Mutations in a minibinder directed at an ArnR1-like winged helix-turn-helix protein

The target was an ArnR1-like winged helix-turn-helix domain-containing protein from the TACK group.

Target sequence: MVDAMERRTRYDIYSDILETILRKGVSGITRISYGANLPVDRAKRAVAFLAERCLVKEEEYGGTRGYRLTARGGEFLQALKTVKKYLDSGLEE

Starting binder: QVHRIIRALLIIAFEAFQEADIEQFEEYMRRIRRLLEEIGDDGSEDYKRIIKVFELILRLFQILYDGEDDDEDDDDDERRRRRKRRRQQ

The two are predicted to dock like this:
């Protein structure tokens, strides 16, 4: 029926969000939505989940709301990328 | 040969992690741990990568599922609060 190979797992989405914040610095929802290729509503929900797990932290600067990557979030991103590299594309012998 | 088996088990454990199937995740991680202890370090790069990935998956689980809100810290929070002078007689 569907060959939606374009669909990311939720962990692919989390990775994209965290990577956007890593590259761009403190980021608001609009930048995260654009950087992770997500509708704003989906970006809000994903960021809320990541914040609940302390992988990002809401930060207010100059009256603007944004999210920064925590040390915990950076560790999660690195570990996730390494595991996925080994398990997904590393069917090497 | 056993490294291929362990890698397949790691894939199953990682999938369980992604599905939030805690019981399955813990079962397969325990099985992987026992196998790694039984075979031991053979000096191969494959073994070193397997150990690293195993530890990273454990860390991913700890980060994601042990990072609960403070509502679950009642015992440790209670001891920290009791260090205050609220208990003076």
């Amino acid at each position: 029926m569907v060959d939606a190979m374009e669909r990311r797992t939720r962990y692919d989405i989390y990775s994209d969000i965290l990577e956007t914040i890593l590259r761009k610095g403190v980021s608001g929802i609009t930048r995260i939505s654009y950087g992770a290729n997500l509708p704003v509503d989906r970006a809000k929900r994903a960021v809320a989940f990541l914040a609940e797990r302390c992988l990002v932290k809401e930060e207010e600067y100059g009256g603007t709301r944004g999210y920064r990557l925590t040390a915990r979030g950076g560790e999660f991103l690195q570990a996730l990328k390494t595991v996925k590299k080994y398990l997904d594309s590393g069917l090497e012998e | 040969q056993v490294h291929r088996i362990i890698r397949a088990l790691l894939i199953i454990a990682f999938e369980a992690f992604q599905e939030a199937d805690i019981e399955q995740f813990e079962e397969y991680m325990r099985r992987i741990r026992r196998l790694l202890e039984e075979i031991g370090d053979d000096g191969s790069e494959d073994y070193k990568r397997i150990i690293k990935v195993f530890e990273l998956i454990l860390r991913l689980f700890q980060i994601l599922y042990d990072g609960e809100d403070d509502d679950e810290d009642d015992d440790d929070d209670e001891r920290r609060r009791r260090r205050k002078r609220r208990r003076q007689q």

All structures and binding effects described here were computed, and none was measured.

1. The first mutant carried isoleucine in place of Leu60 and glycine in place of Leu64, both in binder helix 3. Leu60 had rested on target Phe76, Ala79 and Leu80, and Leu64 on target Tyr11, Phe49 and Phe76. Predicted binding was about the same, and the starting design remained the parent. Isoleucine kept leucine's partners and added target Val83, while glycine retained only a backbone hydrogen bond to target Arg53. The contacts did not explain why losing a hydrophobic side chain cost so little.

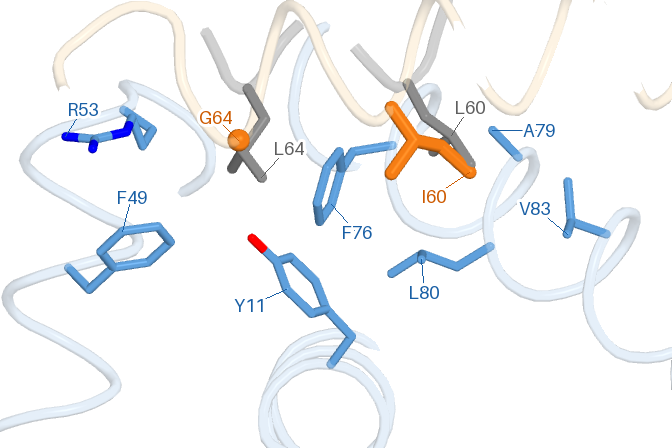
Isoleucine in place of Leu60 and glycine in place of Leu64 (old side chains gray, new orange), with target Tyr11, Phe49, Phe76 and Val83 in blue. Throughout, dashed lines are the polar contacts of just the one model drawn; the text follows the consensus of the predictions, so the two can differ.

2. Leucine in place of Ile57 was paired with phenylalanine in place of Tyr65. Ile57 had packed against target Val83, and Tyr65 had only grazed target Tyr11. The pair left predicted binding essentially unchanged. Leucine still met Val83, presumably because a similar hydrophobic volume served equally well, and the phenylalanine found no steady partner.

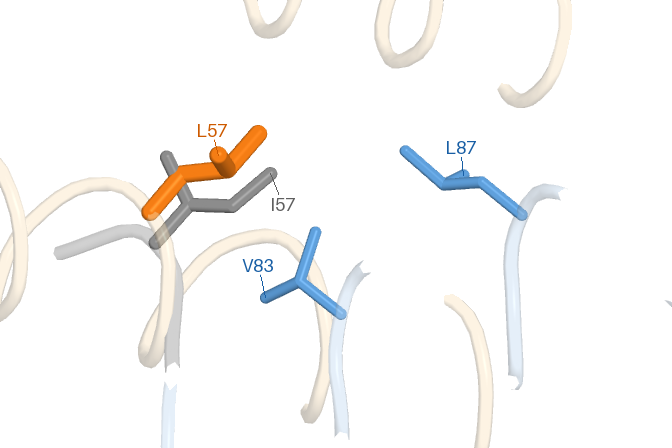
Leucine in place of Ile57, with target Val83 and Leu87.

3. In binder helix 1, glutamate was put in place of Arg7 and leucine in place of Glu19. Arg7 had lain against target Tyr86 and hydrogen-bonded to its backbone, whereas Glu19 hardly reached target Arg10. Predicted binding held level. Glutamate touched target Leu91 instead of Tyr86, and the leucine made no lasting contact. Tolerance of the charge reversal suggested that the arginine's hydrogen bond was dispensable.

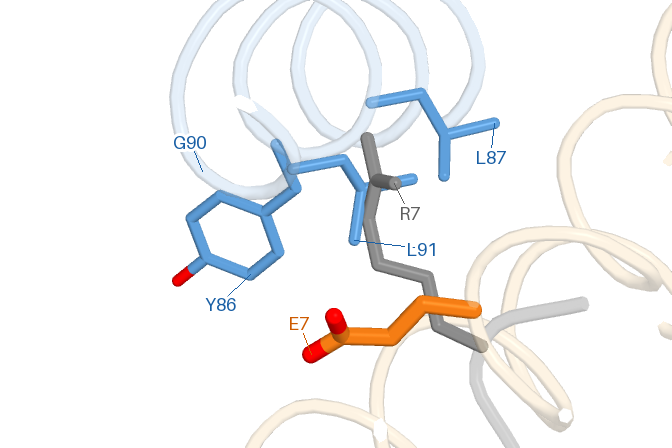
Glutamate in place of Arg7, with target Tyr86, Leu87 and Leu91.

4. This mutant had arginine in place of Val53 and tyrosine in place of Arg59. Val53 had contacted target Val83 and Tyr86, and Arg59 had formed a salt bridge with target Glu75. Predicted binding was much weaker. The new arginine touched only Tyr86, while tyrosine hydrogen-bonded to Glu75 and leaned on target Ala79. A charge beside a nonpolar surface, the loss of the ion pair, or both could have been responsible.

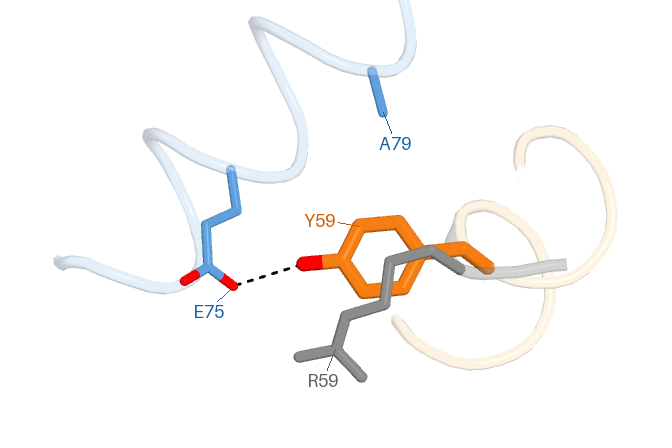
Tyrosine in place of Arg59, with target Glu75 and Ala79.

5. Phenylalanine in place of Arg7 and tryptophan in place of Arg49 replaced two binder residues that had contacted target Tyr86. There was no appreciable change in predicted binding. Phenylalanine settled on target Leu87, Gly90 and Leu91, and tryptophan on Tyr86 and Leu91. The binder also shifted, parting its Ile11 from target Leu87 and its Val53 from target Val83, so the rings may simply have traded one set of contacts for another.

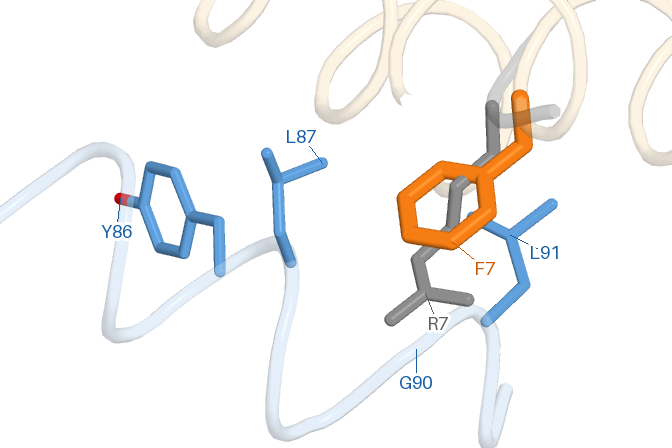
Phenylalanine in place of Arg7, with target Tyr86, Leu87, Gly90 and Leu91.

6. Lysine in place of Arg7, the partner of target Tyr86, was combined with arginine in place of Gln62, which had brushed target Arg72. Predicted binding again matched the parent's. Lysine only skimmed target Leu91 and Glu92, the new arginine stayed marginal to Arg72, and binder Leu64 lost its backbone hydrogen bond to target Arg53. Both side chains probably lay too near the rim to matter much.

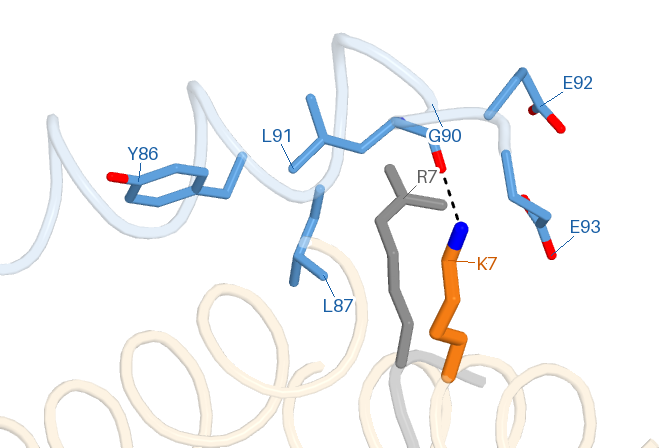
Lysine in place of Arg7, with target Tyr86, Leu91 and Glu92.

7. Lysine in place of Arg7, beside target Tyr86, was next joined by serine in place of Leu56, which had covered target Ala79, Thr82 and Val83. Predicted binding was stronger, and this mutant became the parent. Lysine preserved the hydrogen bond to the Tyr86 backbone and also reached target Leu87. Serine kept Ala79 and Thr82, and binder Lys52 gained contact with Thr82. A smaller residue may have let the helices sit together more comfortably, although neither mutation was tested alone.

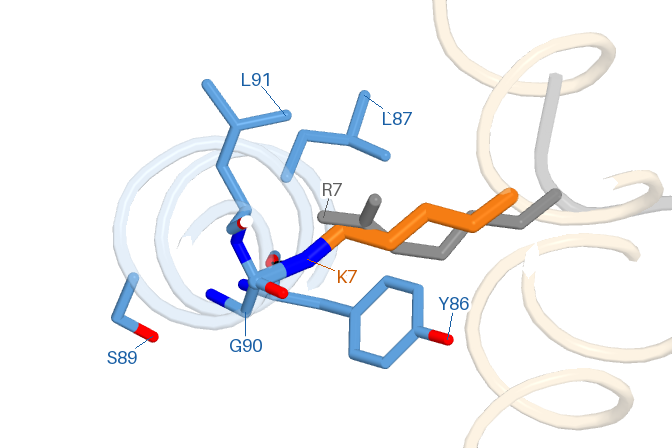
Lysine in place of Arg7, with target Tyr86, Leu87 and Ser89.

8. The next mutant bore tyrosine in place of Leu10 and aspartate in place of Gln18. In the parent, Leu10 lay at the fringe of target Tyr86 and Leu87, while Gln18 hydrogen-bonded to target Thr9 and rested on Tyr11. Predicted binding fell sharply. No reliable binding arrangement emerged, so new contacts could not be assigned. Tyrosine might have been too bulky, or aspartate too short and charged to stand in for glutamine.

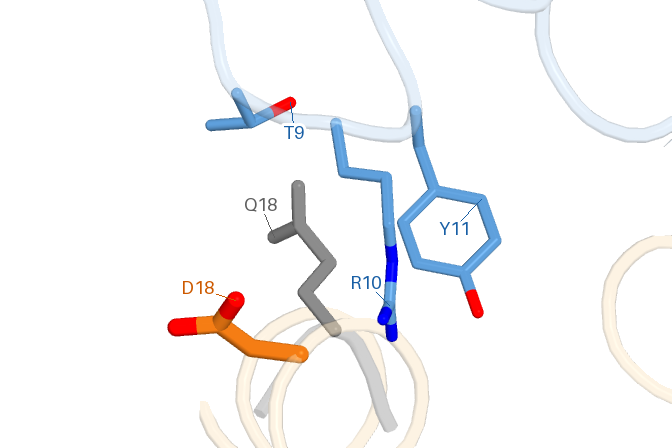
Aspartate in place of Gln18, overlaid on the parent's pose, with target Thr9, Arg10 and Tyr11.

9. Lysine was introduced in place of Ile11, which had packed against target Leu87, and proline in place of Ser56, which had faced target Ala79 and Thr82. The result was far weaker predicted binding. Lysine scarcely touched Leu87. Proline added target Val83, but binder Arg49 and Lys52 lost their contacts with target Tyr86 and Thr82, respectively. Proline lacks the amide hydrogen that a helix relies on, and lysine is a poor partner for leucine, so either could have done harm.

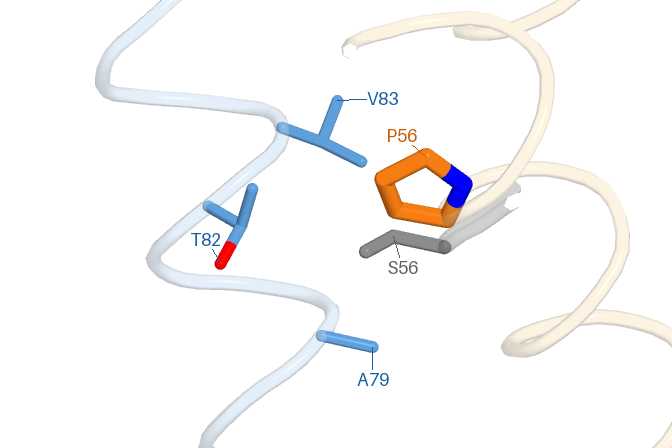
Proline in place of Ser56, with target Ala79, Thr82 and Val83.

10. Alanine in place of Leu10, at the margin of target Tyr86 and Leu87, accompanied leucine in place of Ile57, which had touched target Val83. Predicted binding was weaker. Both positions kept their contacts, but binder Arg49 left target Tyr86 and binder Val53 left target Val83. Since leucine at 57 had been tolerated in mutant 2, suspicion fell on the alanine. Leu10 may have supported the binder's own helix packing.

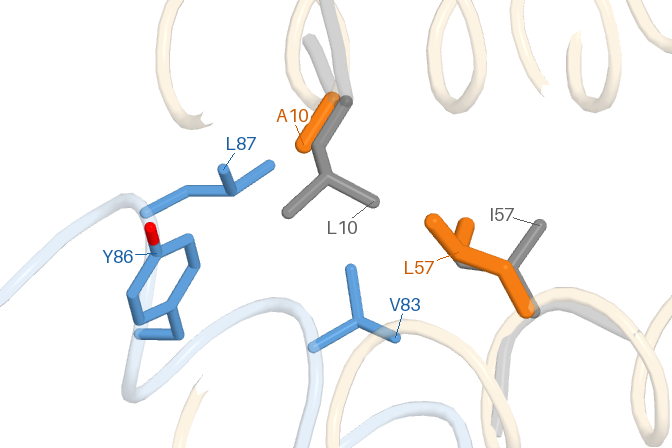
Leucine in place of Ile57 and alanine in place of Leu10, with target Val83, Tyr86 and Leu87.

11. Valine in place of Phe17, a neighbor of target Tyr11, came with leucine in place of Ser56, opposite target Ala79 and Thr82. This mutant was predicted to bind much more weakly. Valine still touched Tyr11 and leucine regained target Val83, while binder Lys52 lost target Thr82. Restoring leucine probably undid the gain of mutant 7. The short, branched valine, which is less suited to a helix, may have added to the loss, and a new salt bridge from binder Glu68 to target Arg53 did not make up for it.

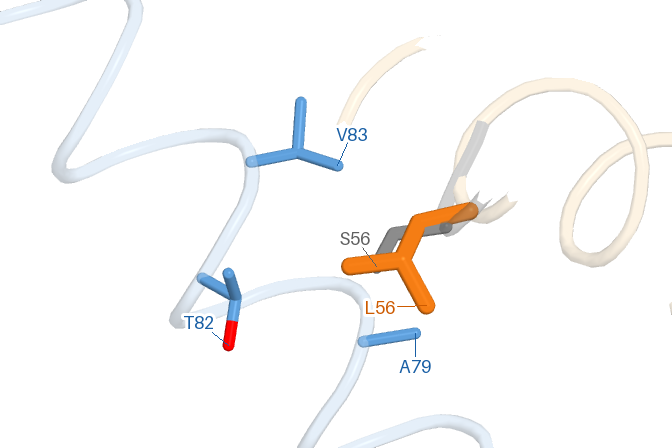
Leucine in place of Ser56, with target Ala79, Thr82 and Val83.

12. Phenylalanine was put in place of Leu10, at the edge of target Tyr86 and Leu87, and tyrosine in place of Asp76, a binder loop residue with no steady target contact. Predicted binding weakened. The phenylalanine engaged Tyr86, but binder Val53 separated from target Val83, and the loop tyrosine remained free. With smaller and larger replacements alike appearing in losing pairs, position 10 seemed best fitted by leucine.

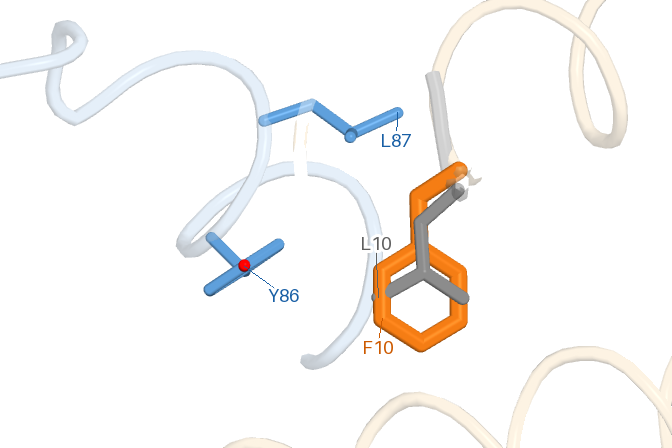
Phenylalanine in place of Leu10, with target Tyr86 and Leu87.

13. This mutant combined threonine in place of Arg49, which had lain on target Tyr86, with phenylalanine in place of Leu64, which had sat among target Tyr11, Phe49 and Phe76. A large drop in predicted binding followed. Threonine kept Tyr86, and the ring extended leucine's contacts to target Tyr14, Arg53 and Leu55, although the backbone hydrogen bond to Arg53 disappeared. The wider contact may have reflected crowding by a rigid ring, though threonine could have shared the blame.

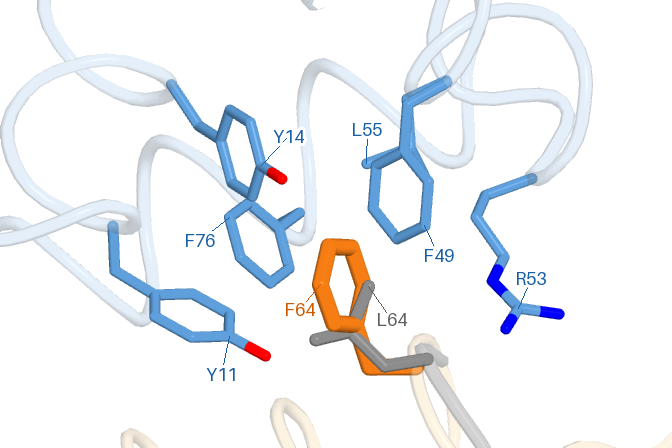
Phenylalanine in place of Leu64, with target Tyr11, Tyr14, Phe49, Arg53, Leu55 and Phe76.

14. Alanine in place of Phe14 was tested with phenylalanine in place of Tyr65. Phe14 had spanned target Leu80, Val83, Lys84 and Leu87, while Tyr65 barely met target Tyr11. Predicted binding was much weaker. Alanine reached only Leu87, binder Gln18 lost its hydrogen bond to target Thr9, and position 65 had no stable partner. The same mutation at 65 had been tolerated in mutant 2, so uncovering the hydrophobic patch beneath Phe14 was the likelier cause.

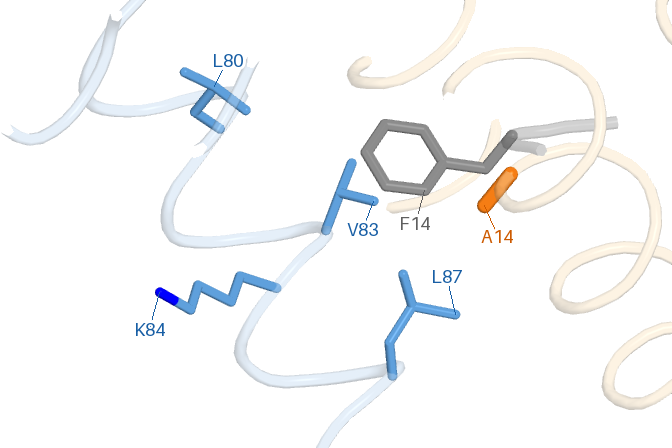
Alanine in place of Phe14, with target Leu80, Val83, Lys84 and Leu87.

15. Aspartate went in place of Lys7, which had contacted target Tyr86 and Leu87, and tryptophan in place of Gln18, the partner of target Thr9 and Tyr11. Predicted binding declined steeply. Aspartate barely reached Leu87. Tryptophan spread over target Tyr11, Tyr14, Phe76 and Leu80, but the Thr9 hydrogen bond was gone and binder Phe17 lost target Tyr11. Because position 7 had accepted an acid before, the bulky indole was the more probable cause, perhaps by displacing its neighbors.

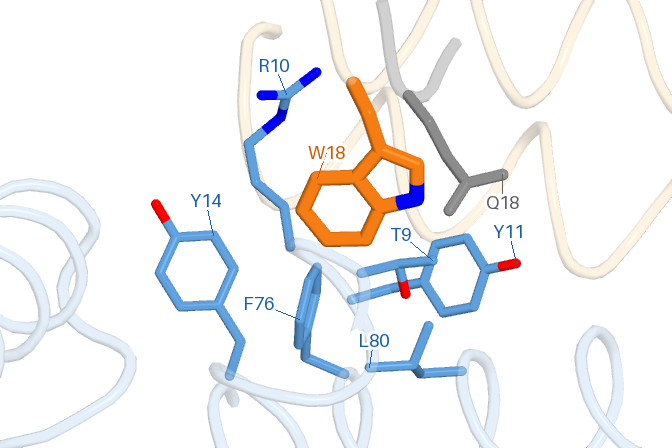
Tryptophan in place of Gln18, with target Thr9, Tyr11, Tyr14, Phe76 and Leu80.

16. Glutamine in place of Asp76 and methionine in place of Arg83 altered the binder's loop and helix 4, where neither residue had held a steady target contact. Predicted binding was effectively unchanged. The new side chains also stayed clear of the target, consistent with both positions lying outside the interface.

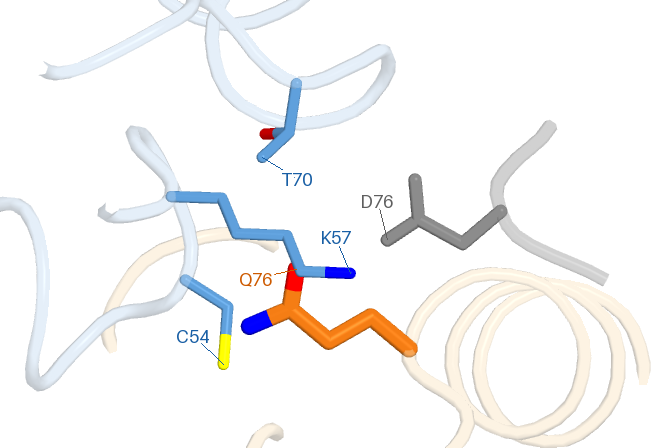
Glutamine in place of Asp76, with the parent overlaid on the mutant's pose, and target Cys54, Lys57 and Thr70.

17. Alanine in place of Leu60 was paired with phenylalanine in place of Leu64. The former leucine had touched target Phe76, Ala79 and Leu80, and the latter target Tyr11, Phe49 and Phe76. Predicted binding proved far weaker. Alanine retained only Phe76, while phenylalanine made the same broad contacts as in mutant 13 and again lacked the hydrogen bond to target Arg53. The repetition cast further doubt on a ring at 64, although a void at 60 was also plausible.

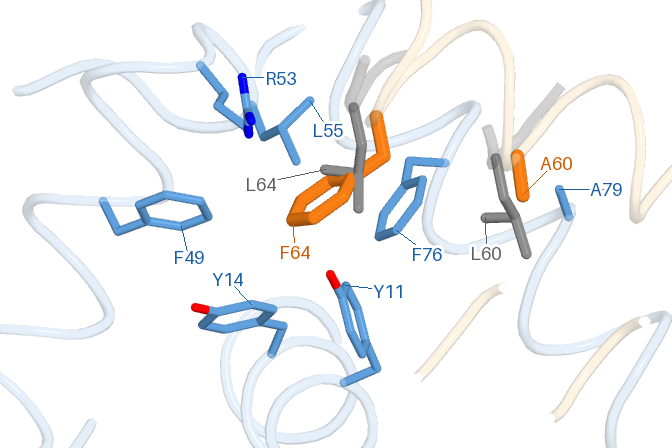
Phenylalanine in place of Leu64 and alanine in place of Leu60, with target Tyr11, Phe49, Arg53, Phe76 and Ala79.

18. Glutamate was placed at binder position 7 in place of lysine, which had met target Tyr86 and Leu87, along with tryptophan in place of Asp75, a loop residue with no regular partner. Predicted binding stayed near the parent's. Glutamate merely grazed Leu87, and tryptophan made no steady contact. This suggested that the gain in mutant 7 had owed more to serine than to lysine.

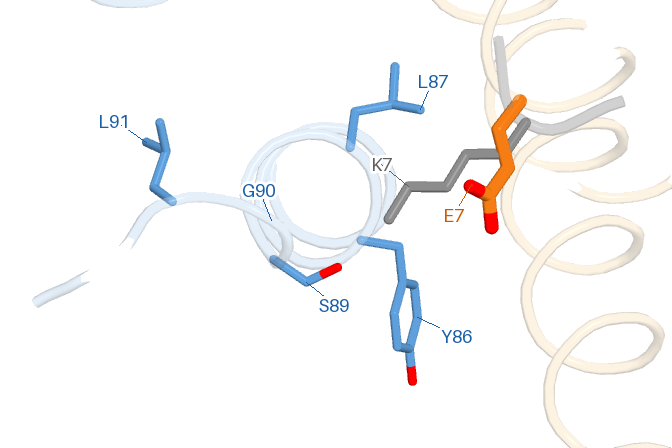
Glutamate in place of Lys7, with target Tyr86, Leu87 and Ser89.

19. This mutant had leucine in place of Phe17, which had rested on target Tyr11, and methionine in place of Leu64, which had contacted target Tyr11, Phe49 and Phe76. Predicted binding was stronger, and both mutations were kept. Leucine held Tyr11, while methionine added target Tyr14 and preserved the backbone hydrogen bond to target Arg53. Binder Gln62 also gained a backbone hydrogen bond to target Arg72. Flexible methionine may have fitted among the aromatic rings where phenylalanine could not, but its effect was not separated from that of the leucine.

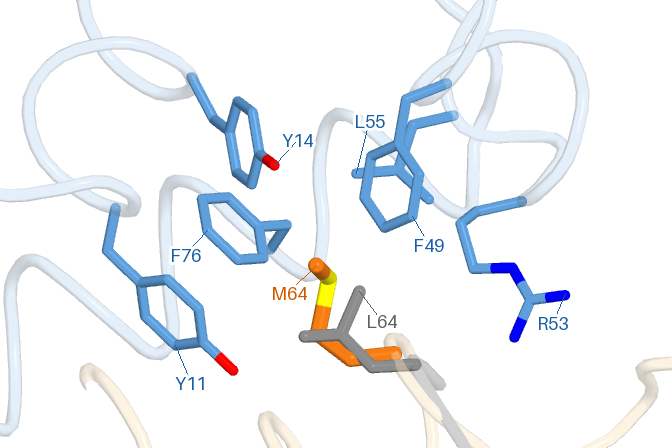
Methionine in place of Leu64, with target Tyr11, Tyr14, Phe49, Arg53 and Phe76.

Mutant 19 was the best design overall, carrying Lys7, Leu17, Ser56 and Met64. Its modelled interface was confident, and its predicted binding was much stronger than that of the starting binder.

Final binder: QVHRIIKALLIIAFEALQEADIEQFEEYMRRIRRLLEEIGDDGSEDYKRIIKVFESILRLFQIMYDGEDDDEDDDDDERRRRRKRRRQQ

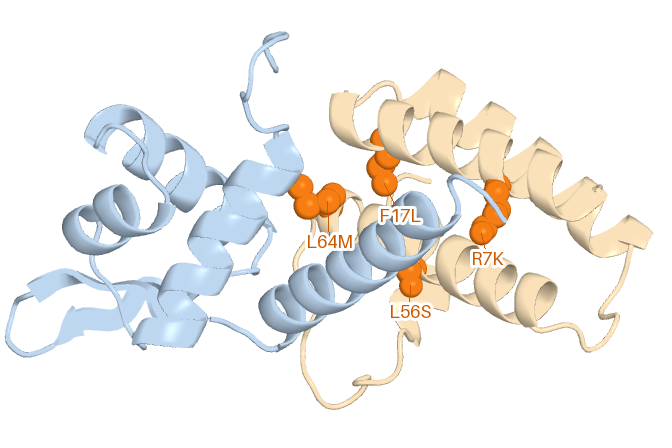
The final complex, with the target pale blue, the binder pale orange and the side chains that differ from the start as orange spheres.

Although the mutations always came in pairs, the predictions favored a consistent pattern. The target's nonpolar stripe of Phe76, Ala79, Leu80, Val83 and Leu87 was best covered by a large hydrophobic residue at binder position 14 and aliphatic ones at 11, 53, 57 and 60. Binder position 56, facing target Ala79 and Thr82, did best with small serine. At the target's aromatic cluster of Tyr11, Tyr14, Phe49 and Phe76, the preferred combination was methionine at binder position 64 with leucine at 17. The favored designs also kept binder Leu10, binder Gln18 hydrogen-bonded to target Thr9, and binder Arg59 paired with target Glu75.

The predictions disfavored pairs that shrank binder residues 14 or 60 to alanine, charged 11 or 53, put proline at 56, or put rings at 10, 18 or 64. Position 7 accepted varied side chains, and the binder's acidic loop and helix 4 offered no gain where tested. Broader contact alone did not bring stronger predicted binding, and side chains sized to the available space fared best.